Scientist: This site on the bacterial YCII-related domain-containing protein mixes nonpolar side chains and glycine-rich strands with acids and bases, so a binder has to negotiate shape and charge together.

The target sequence: MKQYLLSVHDVEGAPTPSDEETQIMFRETGRIIDDMRAAGAWVFAGGLTSPDSATVVRVENGATSMSDGPFAETKEHIAGFWVIKCADLDAALAWAERCAAACGPVEVRPFDDLSQA

The starting minibinder, 74 residues long: GPKVRLSAMELLAQYLSGIRLVDEAHSPDVSPERREELRNQIASEKEKLLAAVEDSQRPAVEAMFSIVFELFNQ

Predicted starting complex, target first:
Amino acid sequence: MKQYLLSVHDVEGAPTPSDEETQIMFRETGRIIDDMRAAGAWVFAGGLTSPDSATVVRVENGATSMSDGPFAETKEHIAGFWVIKCADLDAALAWAERCAAACGPVEVRPFDDLSQA
Amino acid sequence: GPKVRLSAMELLAQYLSGIRLVDEAHSPDVSPERREELRNQIASEKEKLLAAVEDSQRPAVEAMFSIVFELFNQ
Repeated sequence: MKQYLLSVHDVEGAPTPSDEETQIMFRETGRIIDDMRAAGAWVFAGGLTSPDSATVVRVENGATSMSDGPFAETKEHIAGFWVIKCADLDAALAWAERCAAACGPVEVRPFDDLSQA
Repeated sequence: GPKVRLSAMELLAQYLSGIRLVDEAHSPDVSPERREELRNQIASEKEKLLAAVEDSQRPAVEAMFSIVFELFNQ
């Protein structure tokens, strides 16, 4: 079994869905999560605060600096994610397709599994 | 104070944060005390969000947390 990060991003200026569309998203995402758990594919999930709450910490020559805001200056910021485990990338993309249909674009990133032989 | 209107992704982030707490509450090793703390944390986040959002978004927030609590109680 391999692990994959499925992430969603908030995009500045994206249209706001109706309340009905939002409720459909929650129910469909909930159903997908139930299916992931039933298939043994569920690992972890989380939501992140806005990029305004981010702090970047740097150390150079023993000197620490801290700056407000996200690491990259972009209009697209990670908002949430879930981690799944499945046999291969094709299986992960099948989960991601369902997630994307429910909640918009999903980025799939494989975990580097150096600890698992 | 002023109310905010959250984007779909900001609401989804709140939802996934709630699901994370549900997942911790379902951990085999969770104590009854910790499980109750997690329930209270979810309830507190619901009330904070209801207080912050525009009145038009309150039904969506209520629906979101209703689902989170349904999953919590499974």

Colleague: Its first helix contacts both strands and helices of the target, while its third lies against the target helix bearing Q23, F26 and R27. Structures and binding verdicts alike are computed predictions, not measurements.

Scientist: How does L16A in the binder affect affinity?

Colleague: Predicted affinity decreases. L16, in the first helix, rests against target G46, G80 and W82. Glycines leave the strand backbone open for a side chain to cover, and alanine is probably too short to do so. The variant has no reliable placement, and the starting design remains the incumbent, the one each variant is built from.

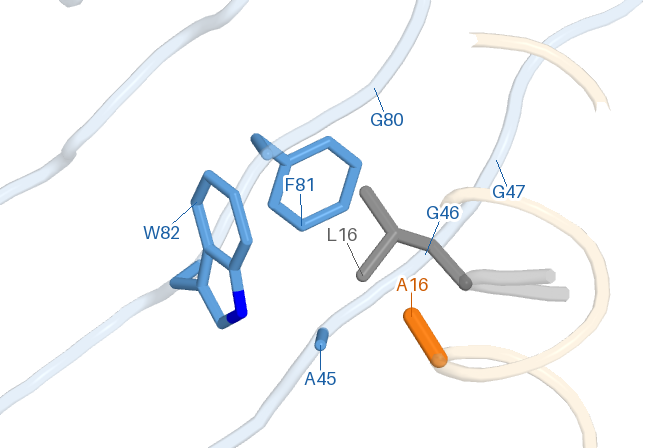
L16A near target G46, G80 and W82, with the old side chain gray, the new one orange and target residues blue. Throughout, dashed lines are the polar contacts of just the one model drawn; the description keeps to bonds found in a majority of the models.

Scientist: Would I regret ordering E10N/L16Y?

Colleague: Probably; predicted binding gets worse. N10 removes a like charge beside target D10, and Y16 hydrogen-bonds to target W82, reaching T29 and I33 but leaving G80. Meanwhile L12 loses target V8, and Y15 and S17 lose hydrogen bonds to the target backbone at F26 and G47. The larger ring may displace the helix, though neither swap is isolated.

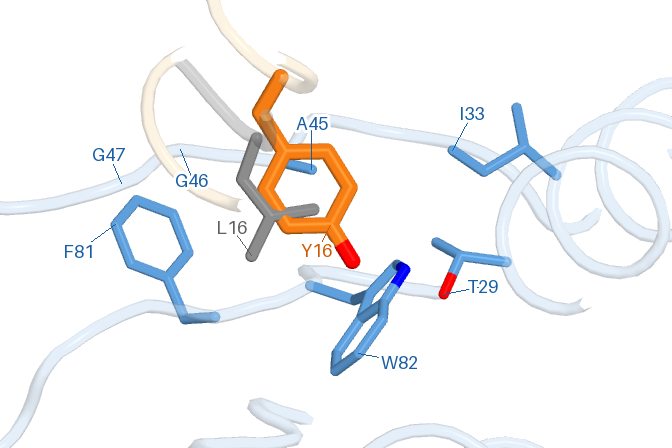
L16Y among target T29, I33, G46 and W82.

Scientist: What is the net effect of L12Y/L16K/M64V?

Colleague: A large predicted loss, with no trustworthy bound arrangement. In the incumbent, first-helix L12 nestles among target V8, M25 and C103, and third-helix M64 meets target F26. Crowding at 12, a buried charge at 16 and shorter reach at 64 could each contribute.

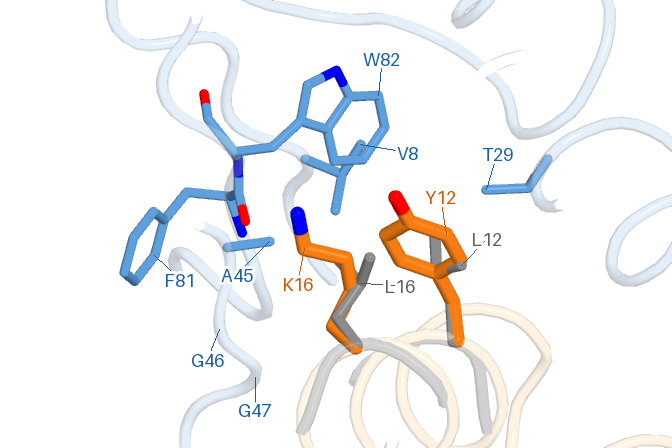
L12Y/L16K overlaid on the incumbent's pose, near target V8, T29 and W82.

Scientist: Tighter or looser after L11Y/L12K/Q57N?

Colleague: Much looser, by prediction, and the new contacts are uncertain. L11 ordinarily leans on target F26, while Q57 only grazes target D19. Putting lysine's charge into L12's nonpolar surroundings is a plausible cost, but the accompanying swaps may matter too.

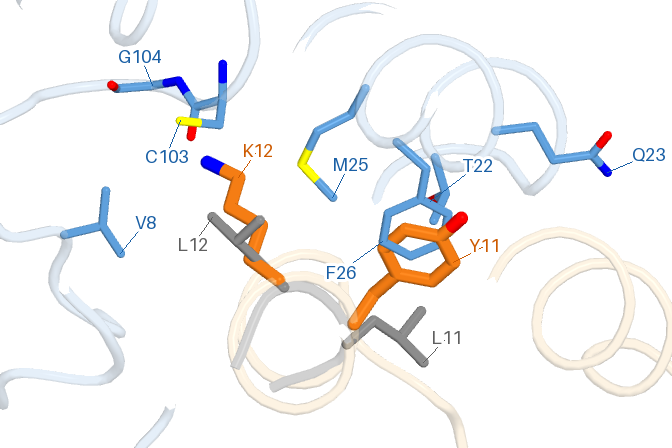
L11Y/L12K overlaid on the incumbent's pose, near target V8, M25, F26 and C103.

Scientist: Would S7K/L16H be expected to raise or lower binding?

Colleague: Lower it, most likely. S7, in the loop before the first helix, hydrogen-bonds to target D10. Lysine could in principle pair with that acid, but no dependable geometry emerges to show it. Histidine's polar ring may also be a poor substitute for leucine against the strands.

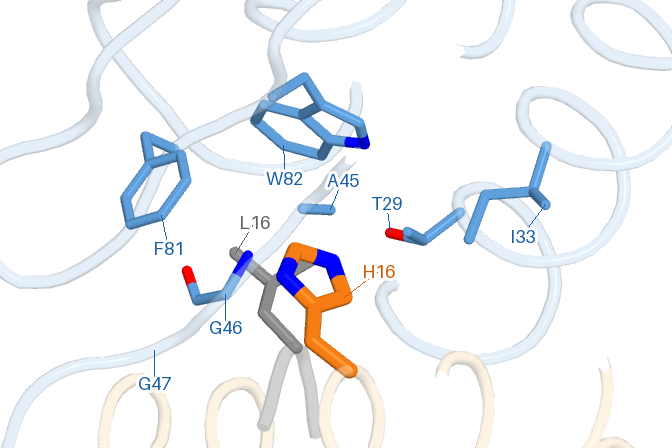
L16H beside target G46, G47 and W82.

Scientist: Does L6E/L12A/V22I make the binder stickier?

Colleague: No, it is predicted to be far less sticky, without a settled position on the target. L6 has no consistent partner to lose, and V22 merely brushes target R37. That casts suspicion on L12A, which would vacate space beside target V8 and M25, although it isn't tested alone.

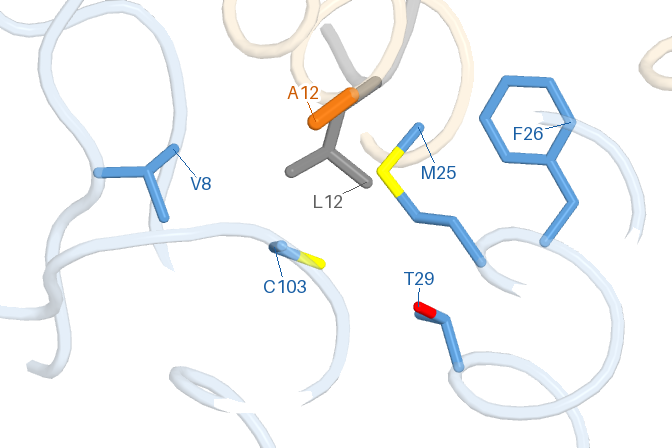
L12A near target V8, M25 and C103.

Scientist: What does A60S do to affinity?

Colleague: Nothing discernible in the prediction. A60, on the third helix, lightly contacts target D19, T22, Q23 and F26. Serine adds a hydrogen bond to target Q23, perhaps only repaying the cost of taking its hydroxyl out of water. The incumbent keeps alanine.

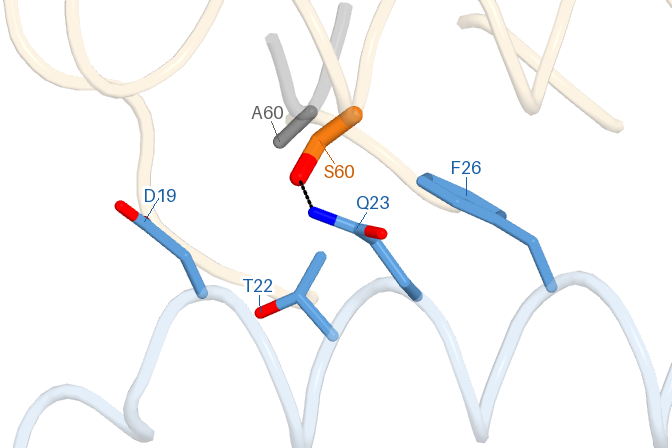
A60S beside target D19, T22, Q23 and F26.

Scientist: Is A13F/A60R an order I'd regret?

Colleague: Probably; modelled binding is far worse. A13, on the first helix, sits directly against target G47, and A60 is also close to the target. Both replacements are much larger and may hold the surfaces apart, though there is no reliable structure to confirm that.

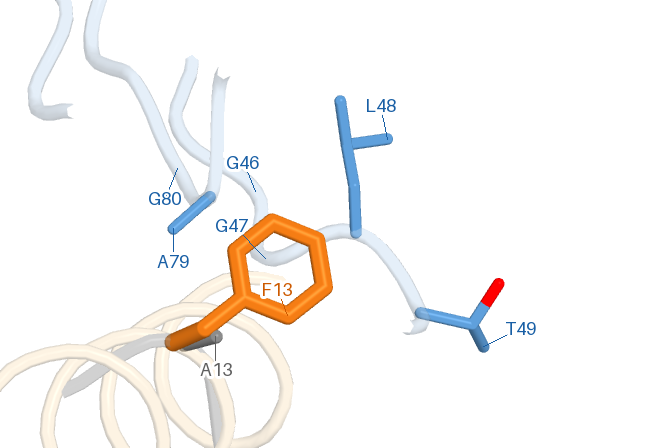
A13F overlaid on the incumbent's pose, near target G47, L48 and A79.

Scientist: What is the net result of S7H/E10L/Y15Q?

Colleague: A large loss in computed binding, with the placement unresolved. Y15, in the first helix, lies against target F26 and T29 and hydrogen-bonds to the target backbone at F26 and G30. Glutamine lacks that aromatic surface, and S7's bond to target D10 is also at risk. Any relief from removing E10's charge appears insufficient.

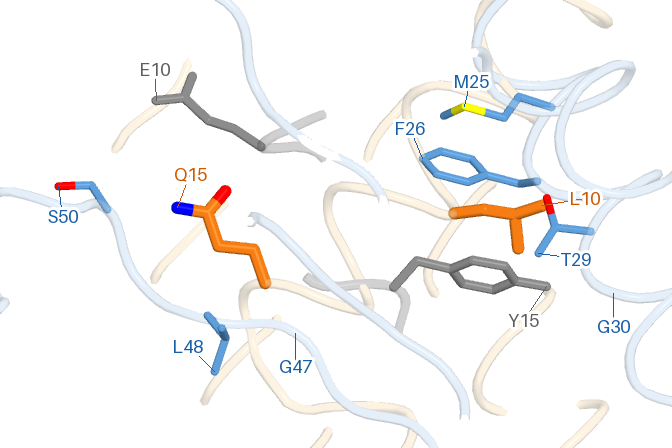
E10L/Y15Q overlaid on the incumbent's pose, near target F26, T29, G30 and L48.

Scientist: Is binding tighter or looser with A13D?

Colleague: Looser, the prediction says. Where aspartate ends up is unclear, but in alanine's place against target G47, its carboxylate would probably shed water without finding a positive partner.

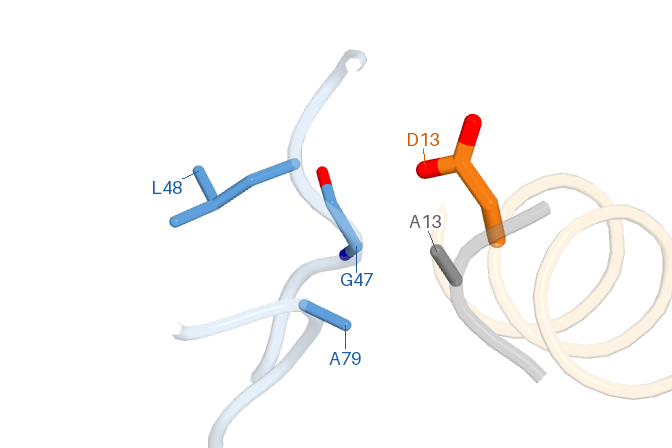
A13D beside target G47, L48 and A79.

Scientist: Should S56T raise or lower binding relative to the incumbent?

Colleague: Neither; expected binding is about the same. Both residues just skim target D19 from the third helix, so the extra methyl seems to matter little. Y15's bond to target G30 and I67's contact with target R27 drop out without evident cost. The swap isn't retained.

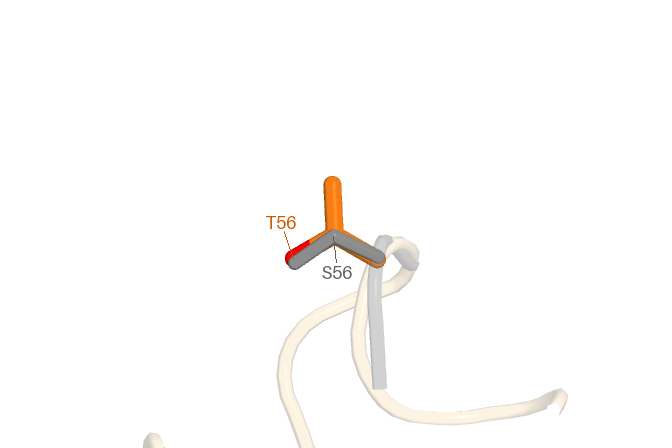
S56T, with no target residue close enough to be drawn.

Scientist: Does I67E make it stickier?

Colleague: Yes, it is predicted to be stickier, and this variant becomes the incumbent. Like isoleucine, glutamate at this third-helix position lies against target F26 and R27. An acid may suit the neighboring arginine, but no salt bridge appears, so the contacts don't fully explain the gain. Elsewhere Y15 gains target I33 but loses its bond to the F26 backbone, and A60 settles against target T22.

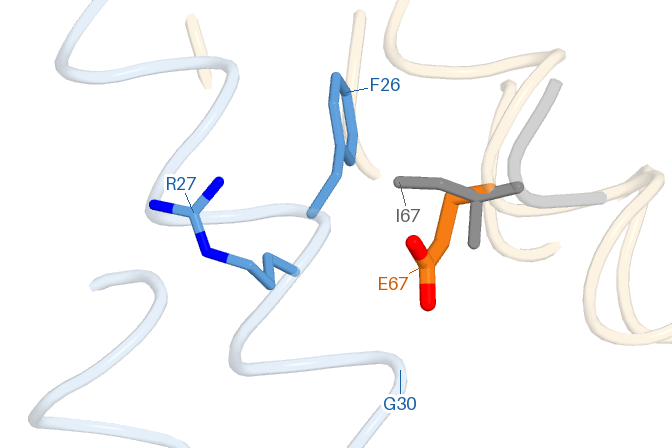
I67E beside target F26, R27 and G30.

Scientist: How does affinity respond to A13H/D23Y?

Colleague: Predicted affinity falls sharply, and no convincing complex forms. In this incumbent, A13 meets target A79, while D23, further along the first helix, forms a salt bridge with target R37 and a hydrogen bond with target W42. Tyrosine forfeits the charge pairing, and histidine may crowd the strands.

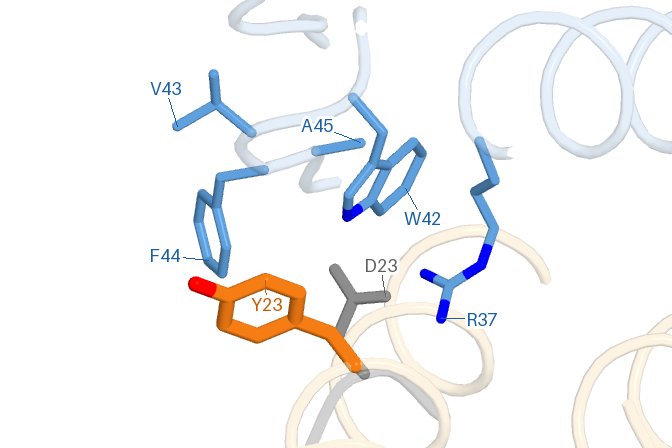
D23Y near target R37, W42 and F44.

Scientist: Would I regret R5L/M9Y, binding-wise?

Colleague: Not really; predicted binding is essentially unchanged, so the incumbent stays. In the loop, L5 makes fuller contact with target T16 than arginine does. Y9 keeps methionine's contacts with target V8, H9 and D10, though not C103, suggesting room for a ring. H26 gains a hydrogen bond to target R37 while Y15 loses target T29, and these shifts may cancel.

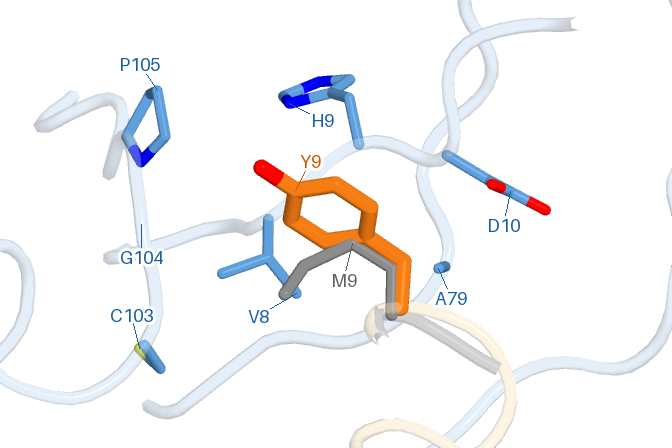
M9Y beside target V8, H9, D10 and C103.

Scientist: And the net effect of L16M?

Colleague: A net loss in modelled binding. Methionine retains target G46 and W82 but misses G80. Further off, A60, E67 and Q74 lose contacts with target T22, F26 and D34, respectively. Being nonpolar seems insufficient here; leucine's branched shape probably matters.

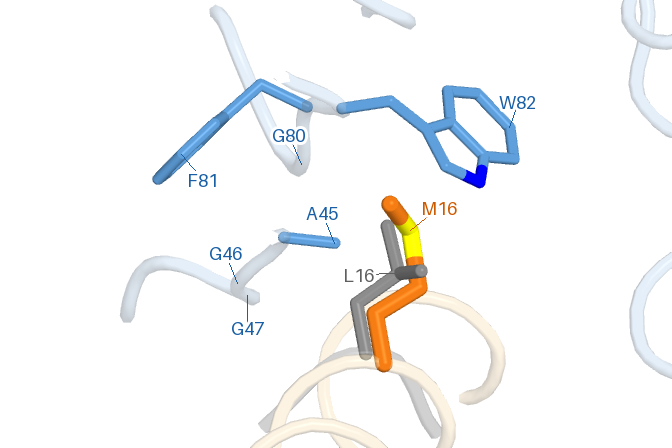
L16M near target G46, G80 and W82.

Scientist: Tighter or looser with Y15T/L16S/Q57H?

Colleague: Far looser in the prediction, with no dependable fit. Q57 is only marginally in contact with target T16, whereas Y15 and L16 together cover the target helix and strands. Shrinking both to small polar residues probably strips away much of the central packing.

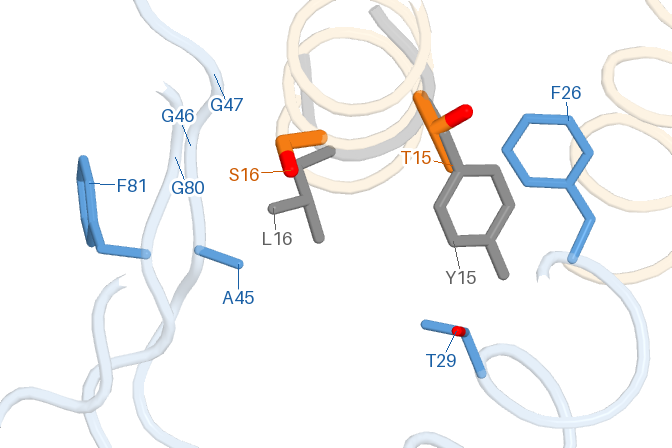
Y15T/L16S overlaid on the incumbent's pose, near target F26, T29, G46 and G80.

Scientist: Would you expect A63E/E70R to raise or lower binding?

Colleague: Raise it, by a large predicted margin. On the third helix, A63 only brushes target Q23 and F26, whereas E63 lies along target Q23 and R27 and forms a salt bridge with the latter. E70 has no steady partner, but R70 pairs with target D34 and hydrogen-bonds to the target's G30 backbone. Q74 also gains a bond to target R37. Matching charges plausibly explain the gain, though neither swap can take sole credit. Both join I67E in the incumbent.

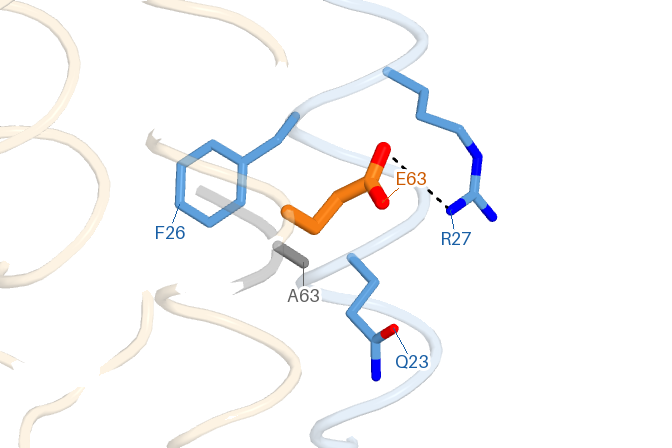
A63E beside target Q23, F26 and R27.

Scientist: Is the binder stickier with S7N/I19P/E67V?

Colleague: No, much less sticky, as modelled. N7 preserves the hydrogen bond to target D10. I19 contacts target I33, W42 and A45, but proline keeps only W42, and V67 trades target F26 and R27 for G30. Proline lacks a backbone amide hydrogen and may distort the first helix, consistent with M9 and L12 both losing target V8.

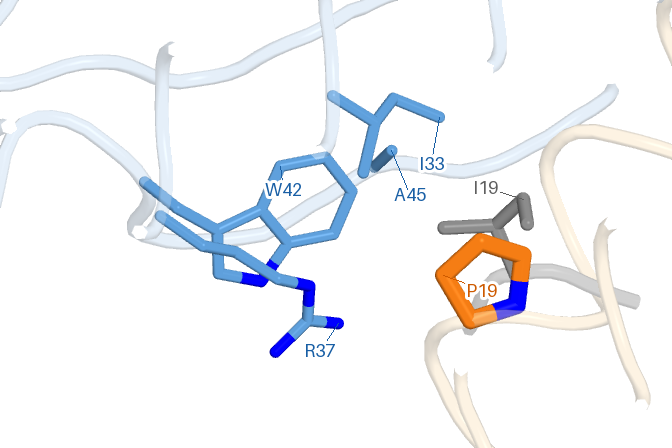
I19P near target I33, W42 and A45.

Scientist: What is the effect of Q14I/G18L/E67V on affinity?

Colleague: Predicted affinity increases, making this the incumbent. Positions 14 and 18 have no steady target contact before or after, and V67 only skims target F26, R27 and G30, a lighter touch than glutamate's. Y15 and S56 gain hydrogen bonds to target T29 and D19, while Y15 loses target I33 and R70 its bond to target G30. These contacts offer no clear explanation. Replacing glycine might steady the first helix, but no variant isolates that.

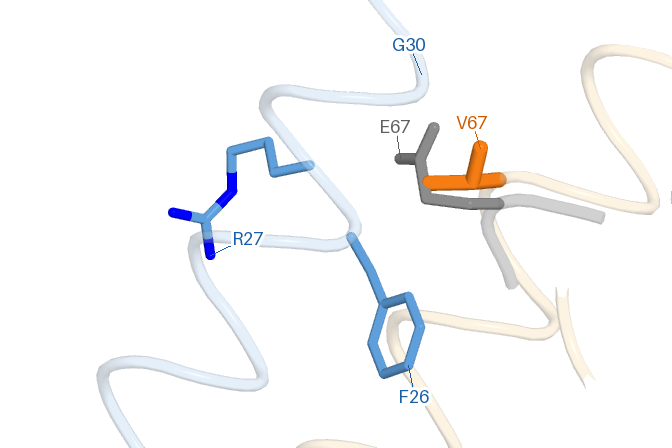
E67V beside target F26, R27 and G30.

Scientist: Which design is best overall?

Colleague: This last one, carrying Q14I/G18L/A63E/E67V/E70R, is predicted to bind far better than the start. Its sequence: GPKVRLSAMELLAIYLSLIRLVDEAHSPDVSPERREELRNQIASEKEKLLAAVEDSQRPAVEEMFSVVFRLFNQ

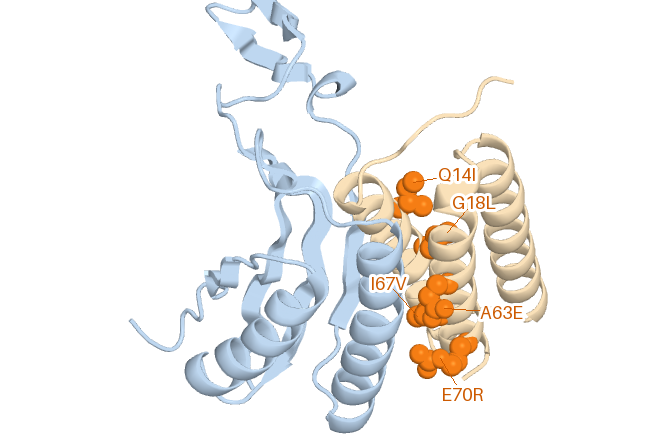
The whole final complex, with the target pale blue, the binder pale orange and side chains differing from the start as orange spheres.

Scientist: So what does this target want from a binder?

Colleague: The predictions favor a closely fitted, largely nonpolar first helix: L12 against target V8, M25 and C103, Y15 against target F26 and T29, L16 over target G46, G80 and W82, and I19 against target I33 and W42. The case for leucine at 16 is clearest, since single swaps to alanine and methionine both fall short.

Around that center, they favor complementary charges: D23 facing target R37, E63 facing target R27 and R70 facing target D34. At 67, glutamate beats isoleucine, yet valine serves alongside I14 and L18 once E63 and R70 are present.

They argue against charge or bulk at 13, shrinking or charging the nonpolar center, and proline within the first helix, although much of that evidence comes from swaps made together.